A protein surface that mixes greasy side chains with lysines and arginines poses a double problem: a binder must cover the nonpolar atoms without stranding the neighbouring charges away from water. Such a site, on an LTXXQ motif protein from Bacteroidota, was the target for a 64-residue helical minibinder.

Target sequence: MKRKLFILGLMIFTAMSLSAQLPKFMELSPEVRAKTHTEWMITTLKLNPNLSEKIYSINLQFAKEVEPVKSDEISKFKKIKIIRNADGERLKQFKTFMTPDQVETYIQKRKELFDEERKREKESAKN

Starting binder: DDDDENSEDDRRFRRSLAREVARAERDGDPQAEQLTLALRILSAPSGSEEASEDLAKYLRMFGL

The two are predicted to dock like this:
Amino acid sequence: MKRKLFILGLMIFTAMSLSAQLPKFMELSPEVRAKTHTEWMITTLKLNPNLSEKIYSINLQFAKEVEPVKSDEISKFKKIKIIRNADGERLKQFKTFMTPDQVETYIQKRKELFDEERKREKESAKN
Amino acid sequence: DDDDENSEDDRRFRRSLAREVARAERDGDPQAEQLTLALRILSAPSGSEEASEDLAKYLRMFGL
């Protein structure tokens, strides 16, 4: 049994989860952030994959609009204002093709993303 | 000066956000929890560890 080879594969997944404290997420490019969020949305909301390009374009616009939030030069008030404004526009766009139930589920599920990642990290460290 | 005026705008924004939280909770708005988190971030002392963690959670829940 080659446990070291299996552990190396799991370590790659686990190391990203464990070392990827959410402060580092903003260092990823807008394209990577948008792609990751889009794939999560398709899977979580069971959306038709044919919507992938439209959802990606909307998420990329959001990701680019919030880039200034990376700066230590703007206040937490300005950061929150930027994010709320960009997300309001994003939700408006999603509502043109997502049902009210889908939008509600999206909002409910996305608030859990941080807690779900923390839970997975604790489970991995336990094992 | 500009810092004093920005501070008043910030206080007004936080009060408006607090009213929006109250409305969202009354109405069962699915955005109530993210609004509450935003209000908590803006109400916390500068540089606190809790505020930094809350901001990281906030950013992550928007796909940032």

All structures and outcomes here came from computation, and none was confirmed by experiment. Each variant was built on, and compared with, the best design so far, the incumbent. Changed residues always belong to the binder, and the partners they touch belong to the target.

The first variant was p.Asp10Asn + p.Met61Ser. Asp10 had touched Phe77 and formed a salt bridge with Lys81, while Met61 lay against Lys111. Introducing the pair raised predicted affinity, and this variant became the incumbent. Asn10 kept Phe77 and hydrogen-bonded to Lys81, and Ser61 met Phe114. The smaller serine may have let its helix settle differently, but neither change was tested alone.

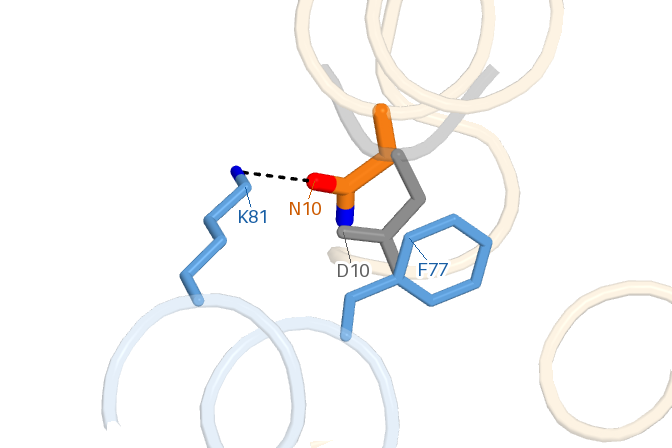
The p.Asp10Asn change beside target Phe77 and Lys81, with the old side chain gray, the new one orange and target residues blue. Throughout, dashed lines are the polar contacts of just the one model drawn; the discussion ignores those that don't recur across predictions.

Next came p.Leu42Glu + p.Ala56Met + p.Phe62Glu. Leu42 had rested on Lys76, Phe77 and Ile80, and Ala56 on Leu22. The binder's Phe62 had packed against the target's own Phe62, Ile83 and Asp87, with a backbone hydrogen bond to Arg90. The variant was flagged as probably binding far more loosely. No reliable pose emerged, plausibly because carboxylates are costly to bury in nonpolar patches.

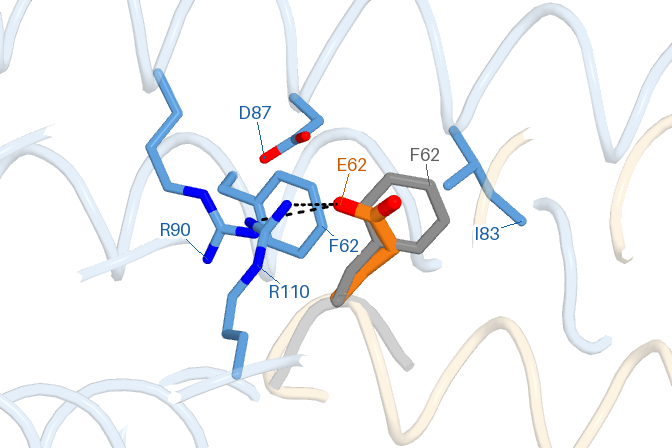
The p.Phe62Glu change with target Phe62, Ile83, Asp87, Arg90 and Arg110.

In p.Phe13Glu + p.Ala56Val + p.Phe62Ile, the latter two positions changed again, along with Phe13, which had covered Phe77, Ile80 and Lys81. Predicted affinity turned out much lower. Glu13 left that patch to pair with Arg84, Val56 only grazed the target, and Ile62 kept the old partners while adding Arg110. The new polar contacts apparently could not replace aromatic packing.

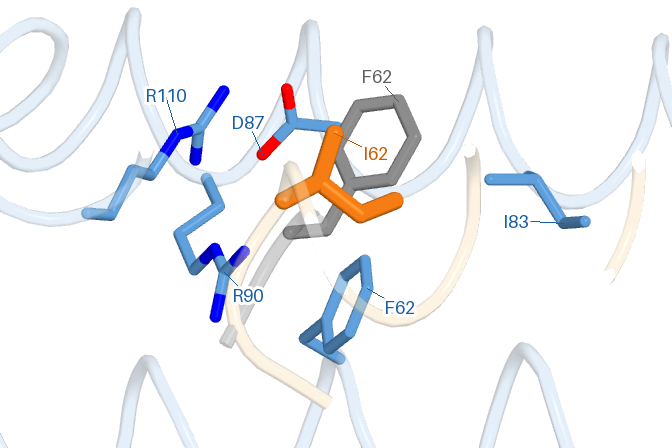
The p.Phe62Ile change with target Phe62, Ile83, Asp87 and Arg110.

The variant p.Asn10Gln + p.Glu33Asp + p.Leu55Val altered Asn10 at Phe77 and Lys81, Glu33 near the like-charged Asp115, and Leu55 on Lys79. Introducing it lowered predicted affinity. Gln10 lost the hydrogen bond, Asp33 paired with Arg118 but remained near Asp115, and Val55 still reached Lys79. These contacts identified no clear culprit.

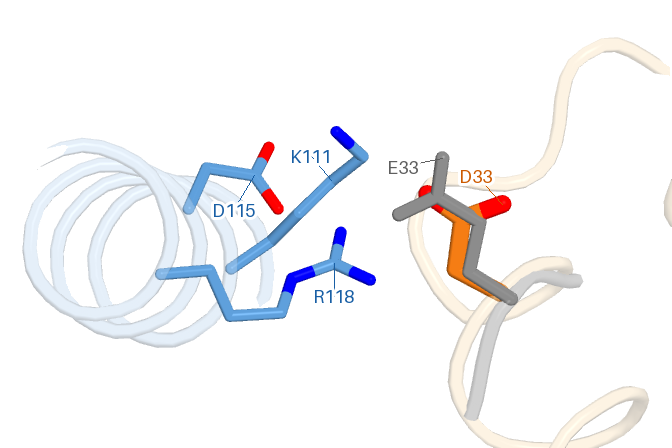
The p.Glu33Asp change with target Lys111, Asp115 and Arg118.

With p.Phe13Glu + p.Leu64Gly, the ring on Phe77, Ile80 and Lys81 was removed together with the terminal leucine, which had touched Thr36, Trp40 and Leu113. The prediction pointed to looser binding than the incumbent's. Glu13 merely brushed Phe77 and Lys81, and Gly64 offered only a backbone hydrogen bond to Arg33. Lost packing was the likely cost.

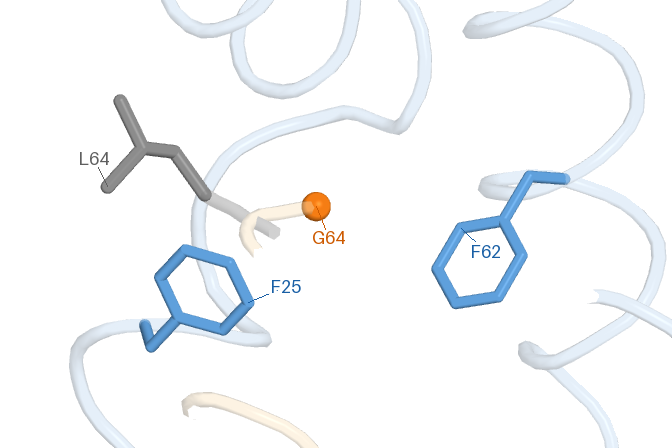
The p.Leu64Gly change near target Phe25 and Phe62, with the old binder laid onto the new pose.

The pair p.Glu5Asp + p.Phe62Ile shortened a loop residue touching Phe77 and replaced the ring beside Ile83 and Asp87. Computed affinity came out lower. Asp5 gained a salt bridge with Lys76, while Ile62 reached Arg110 but lost Ile83. A branched side chain may have filled this space less well than a flat ring.

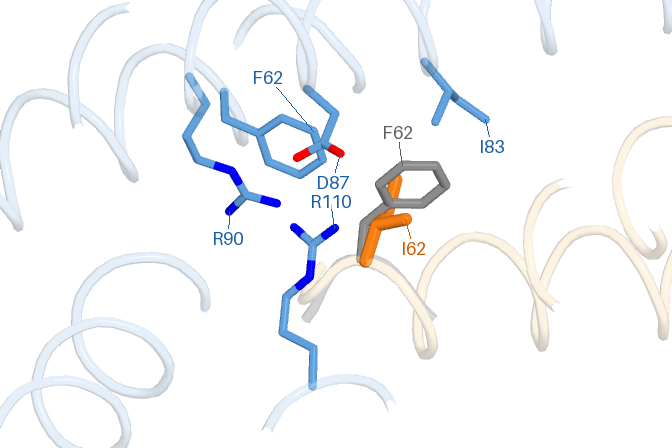
The p.Phe62Ile change among target Phe62, Ile83, Arg90 and Arg110.

In p.Glu20Gln + p.Phe62Ala, the same ring was cut away and Glu20, the salt-bridge partner of Arg84, was neutralised. These changes sharply lowered predicted affinity. Gln20 still hydrogen-bonded to Arg84, but Ala62 retained only its backbone bond to Arg90. Both the missing packing and the missing charge could have contributed.

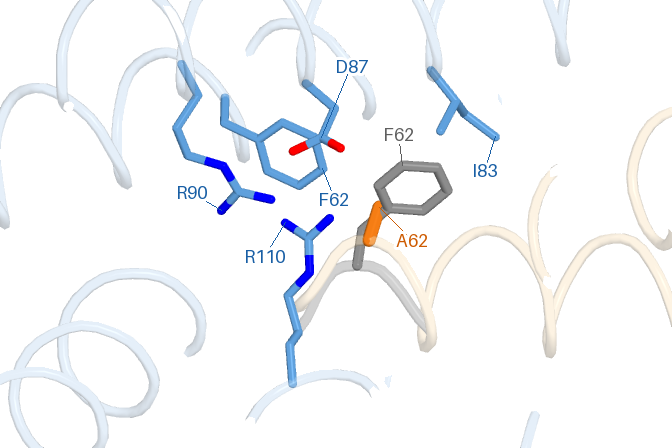
The p.Phe62Ala change with target Phe62, Ile83, Asp87 and Arg90.

The variant p.Phe13Gly + p.Leu42Asn + p.Ser43Arg replaced two residues that shared Phe77 and Ile80, plus a serine at the fringe of Lys76. It was judged likely to bind far more loosely. Gly13 made no lasting contact, Asn42 kept only Phe77, and Arg43 stayed peripheral. Uncovering Ile80 probably mattered, and glycine may also have destabilised its helix.

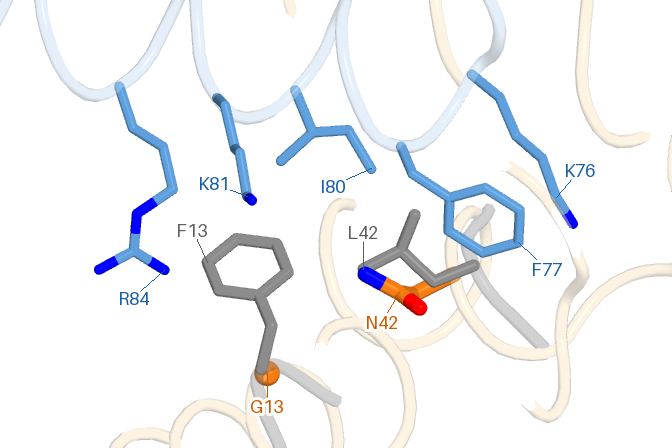
The p.Leu42Asn and p.Phe13Gly changes with target Lys76, Phe77, Ile80 and Lys81.

Then p.Ala44Tyr + p.Ala56Ile enlarged two alanines, the first bonded through its backbone to Lys76 and the second touching Leu22. Predicted affinity was essentially unchanged, so the incumbent stayed. Tyr44 preserved the backbone bond, which needs no particular side chain, and Ile56 only skimmed Pro23. The extra bulk seemed to find little to grip.

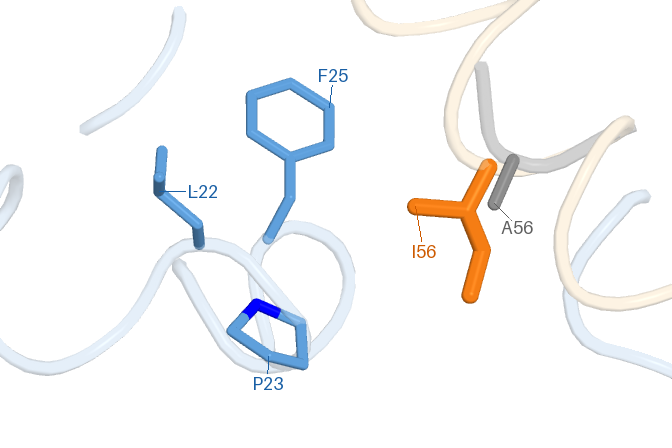
The p.Ala56Ile change with target Leu22, Pro23 and Phe25.

In p.Leu17Phe + p.Gln31Asn + p.Leu55Ala, Leu17 had scarcely reached Arg84, Gln31 had lain on Ile107, and Leu55 on Lys79. Introducing the set greatly reduced predicted affinity. Phe17 packed against Arg84, but Asn31 drew back from Ile107 and Ala55 lost contact. The shortened side chains perhaps gave up more than the ring supplied.

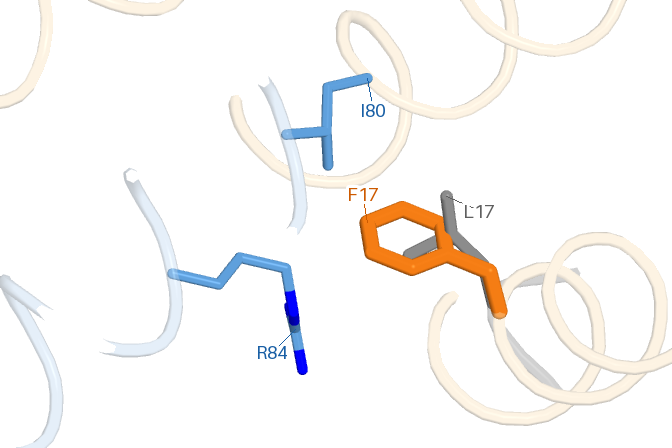
The p.Leu17Phe change with target Ile80 and Arg84.

The variant p.Lys57Phe + p.Ser61His + p.Leu64Gln changed two neighbours of Phe114 and the leucine on Thr36, Trp40 and Leu113. Its predicted binding was indistinguishable from the incumbent's, and it was not kept. Phe57 spread onto Glu117, Arg118 and Glu121, His61 hydrogen-bonded to Glu117, and Gln64 moved to Phe25 and Arg90. Elsewhere, binder Leu59 lost Met26 and Val66, so gains and losses may have cancelled.

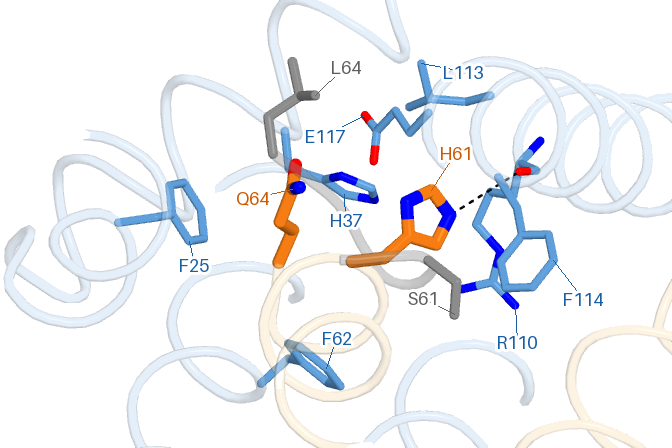
The p.Leu64Gln and p.Ser61His changes with target Phe25, Leu113, Phe114 and Glu117, the old binder laid onto the new pose.

With p.Asn10Asp + p.Leu59Tyr, the residue facing Phe77 and Lys81 reverted, and a leucine nestled among Met26, Val66 and Ile83 grew. Modelled affinity turned out lower. Asp10 restored the salt bridge, while Tyr59 kept Ile83 but shifted toward Pro23 and Val69. The phenol may have been too large, though the reversion could also have been responsible.

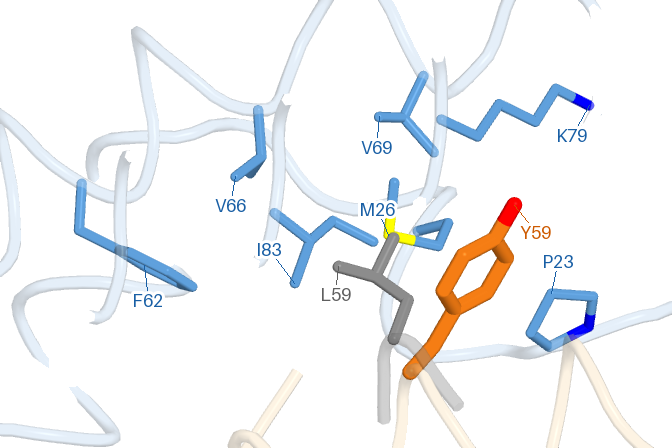
The p.Leu59Tyr change with target Pro23, Met26, Val66, Val69 and Ile83.

The pair p.Leu42Met + p.Pro45Ala replaced the leucine on Lys76, Phe77 and Ile80 and a loop proline barely reaching Lys76. It lowered predicted affinity by a large margin. Met42 held Phe77 and Ile80 but lost Lys76, and Ala45 remained marginal. So modest a shift hardly explained the drop; greater flexibility in side chain and loop was one possibility.

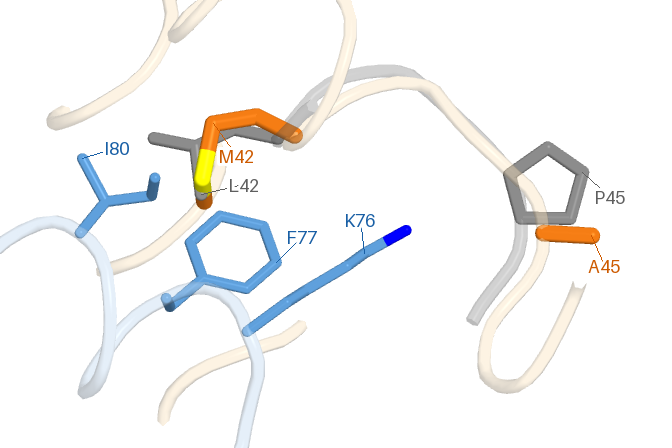
The p.Leu42Met and p.Pro45Ala changes with target Lys76, Phe77 and Ile80.

In p.Phe13Ala + p.Leu35Arg + p.Leu42Ala, the phenylalanine and leucine covering Phe77 and Ile80 were trimmed, and Leu35, at the edge of Arg84, acquired a charge. Far looser binding was predicted. Neither alanine reached Ile80, and Arg35 sat near the like-charged Arg84. Repulsion probably compounded the loss of packing.

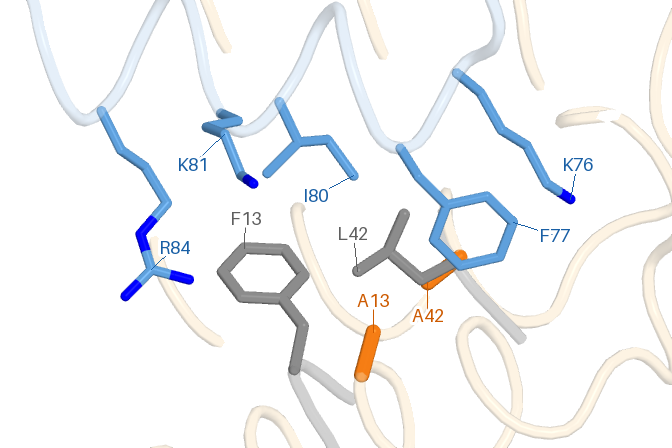
The p.Leu42Ala and p.Phe13Ala changes with target Phe77, Ile80 and Arg84.

The variant p.Leu42Tyr + p.Ala56Arg + p.Phe62Gln revisited the residues on Phe77, Leu22 and Ile83, respectively. Computed affinity came out much lower. Tyr42 lost Lys76, Arg56 paired with Glu121, and Gln62 no longer touched the target's Phe62. Again, a new salt bridge seemed unable to compensate for disturbed packing.

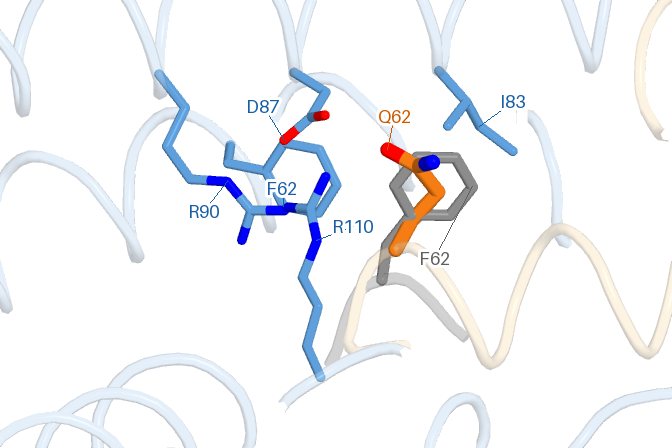
The p.Phe62Gln change with target Phe62, Ile83, Asp87 and Arg90.

In p.Glu5Asp + p.Ile41Val + p.Ala51Glu, Glu5 had touched Phe77, Ile41 had met Lys76 and Ile80, and Ala51 had no stable partner. Introducing these changes raised predicted affinity, and all passed into the new incumbent. Asp5 formed a salt bridge with Lys76, Glu51 packed against that lysine, and Val41 kept Ile80. Negative charge around Lys76 plausibly helped, although Asp5 had not sufficed earlier alongside Ile62.

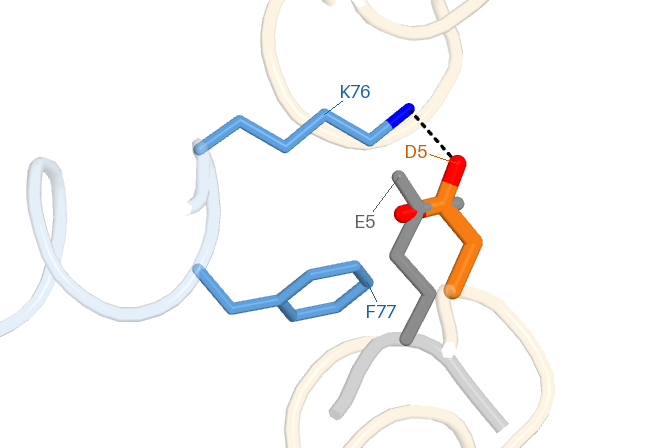
The p.Glu5Asp change with target Lys76 and Phe77.

The pair p.Phe13Tyr + p.Arg14Glu altered the ring on Phe77, Ile80 and Lys81 and an arginine lying on Phe77. Predicted binding was about level with the incumbent's, which stayed. Tyr13 kept Lys81 and traded its other partners for a hydrogen bond to Arg84, while Glu14 only brushed Phe77. Retaining a ring may explain why this variant fared better than others changed at position 13.

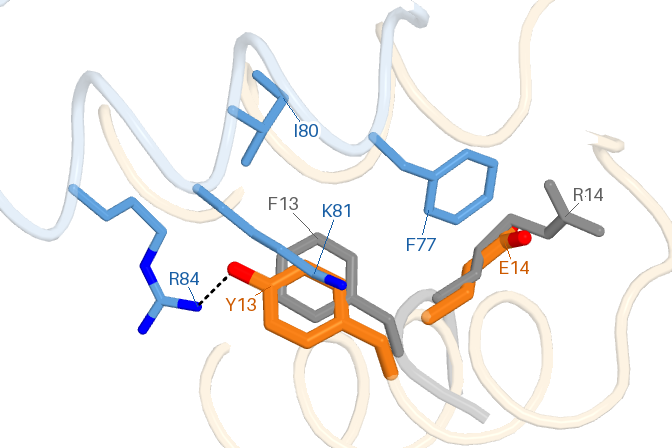
The p.Phe13Tyr and p.Arg14Glu changes with target Phe77, Ile80, Lys81 and Arg84.

The best design overall was therefore p.Glu5Asp + p.Asp10Asn + p.Ile41Val + p.Ala51Glu + p.Met61Ser, with a confidently modelled interface and tighter predicted binding than the start.

Final binder: DDDDDNSEDNRRFRRSLAREVARAERDGDPQAEQLTLALRVLSAPSGSEEESEDLAKYLRSFGL

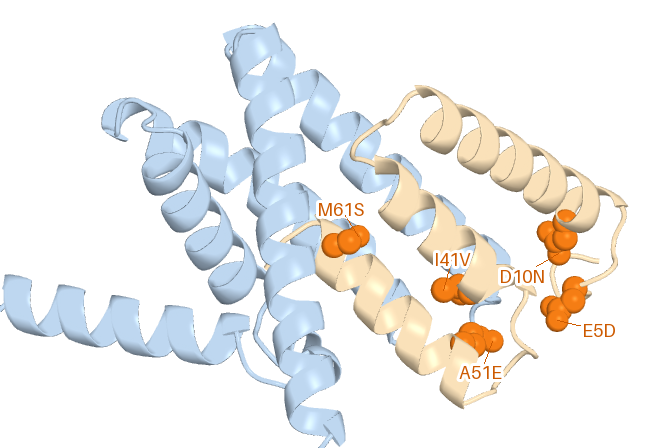
The final complex, with the target pale blue, the binder pale orange and side chains differing from the start as orange spheres.

Because changes always came in groups, the lessons were inferences. The predictions favored leucine at binder position 42 and an aromatic ring at 13, by the target's Phe77, Ile80 and Lys81, and phenylalanine at 62 against the target's Phe62 and Ile83. Every variant replacing binder Leu42 or Phe62 fared worse, even with another hydrophobic residue. More tentatively, they favored keeping binder Leu55, Leu59 and Gln31, with Glu20 facing target Arg84 and acidic residues at 5 and 51 near target Lys76. Binder positions 44, 56, 57, 61 and 64 tolerated some substitutions. What the predictions argued against was shrinking or charging the main packing residues, placing positive charge beside target Arg84, and trading nonpolar fit for another salt bridge.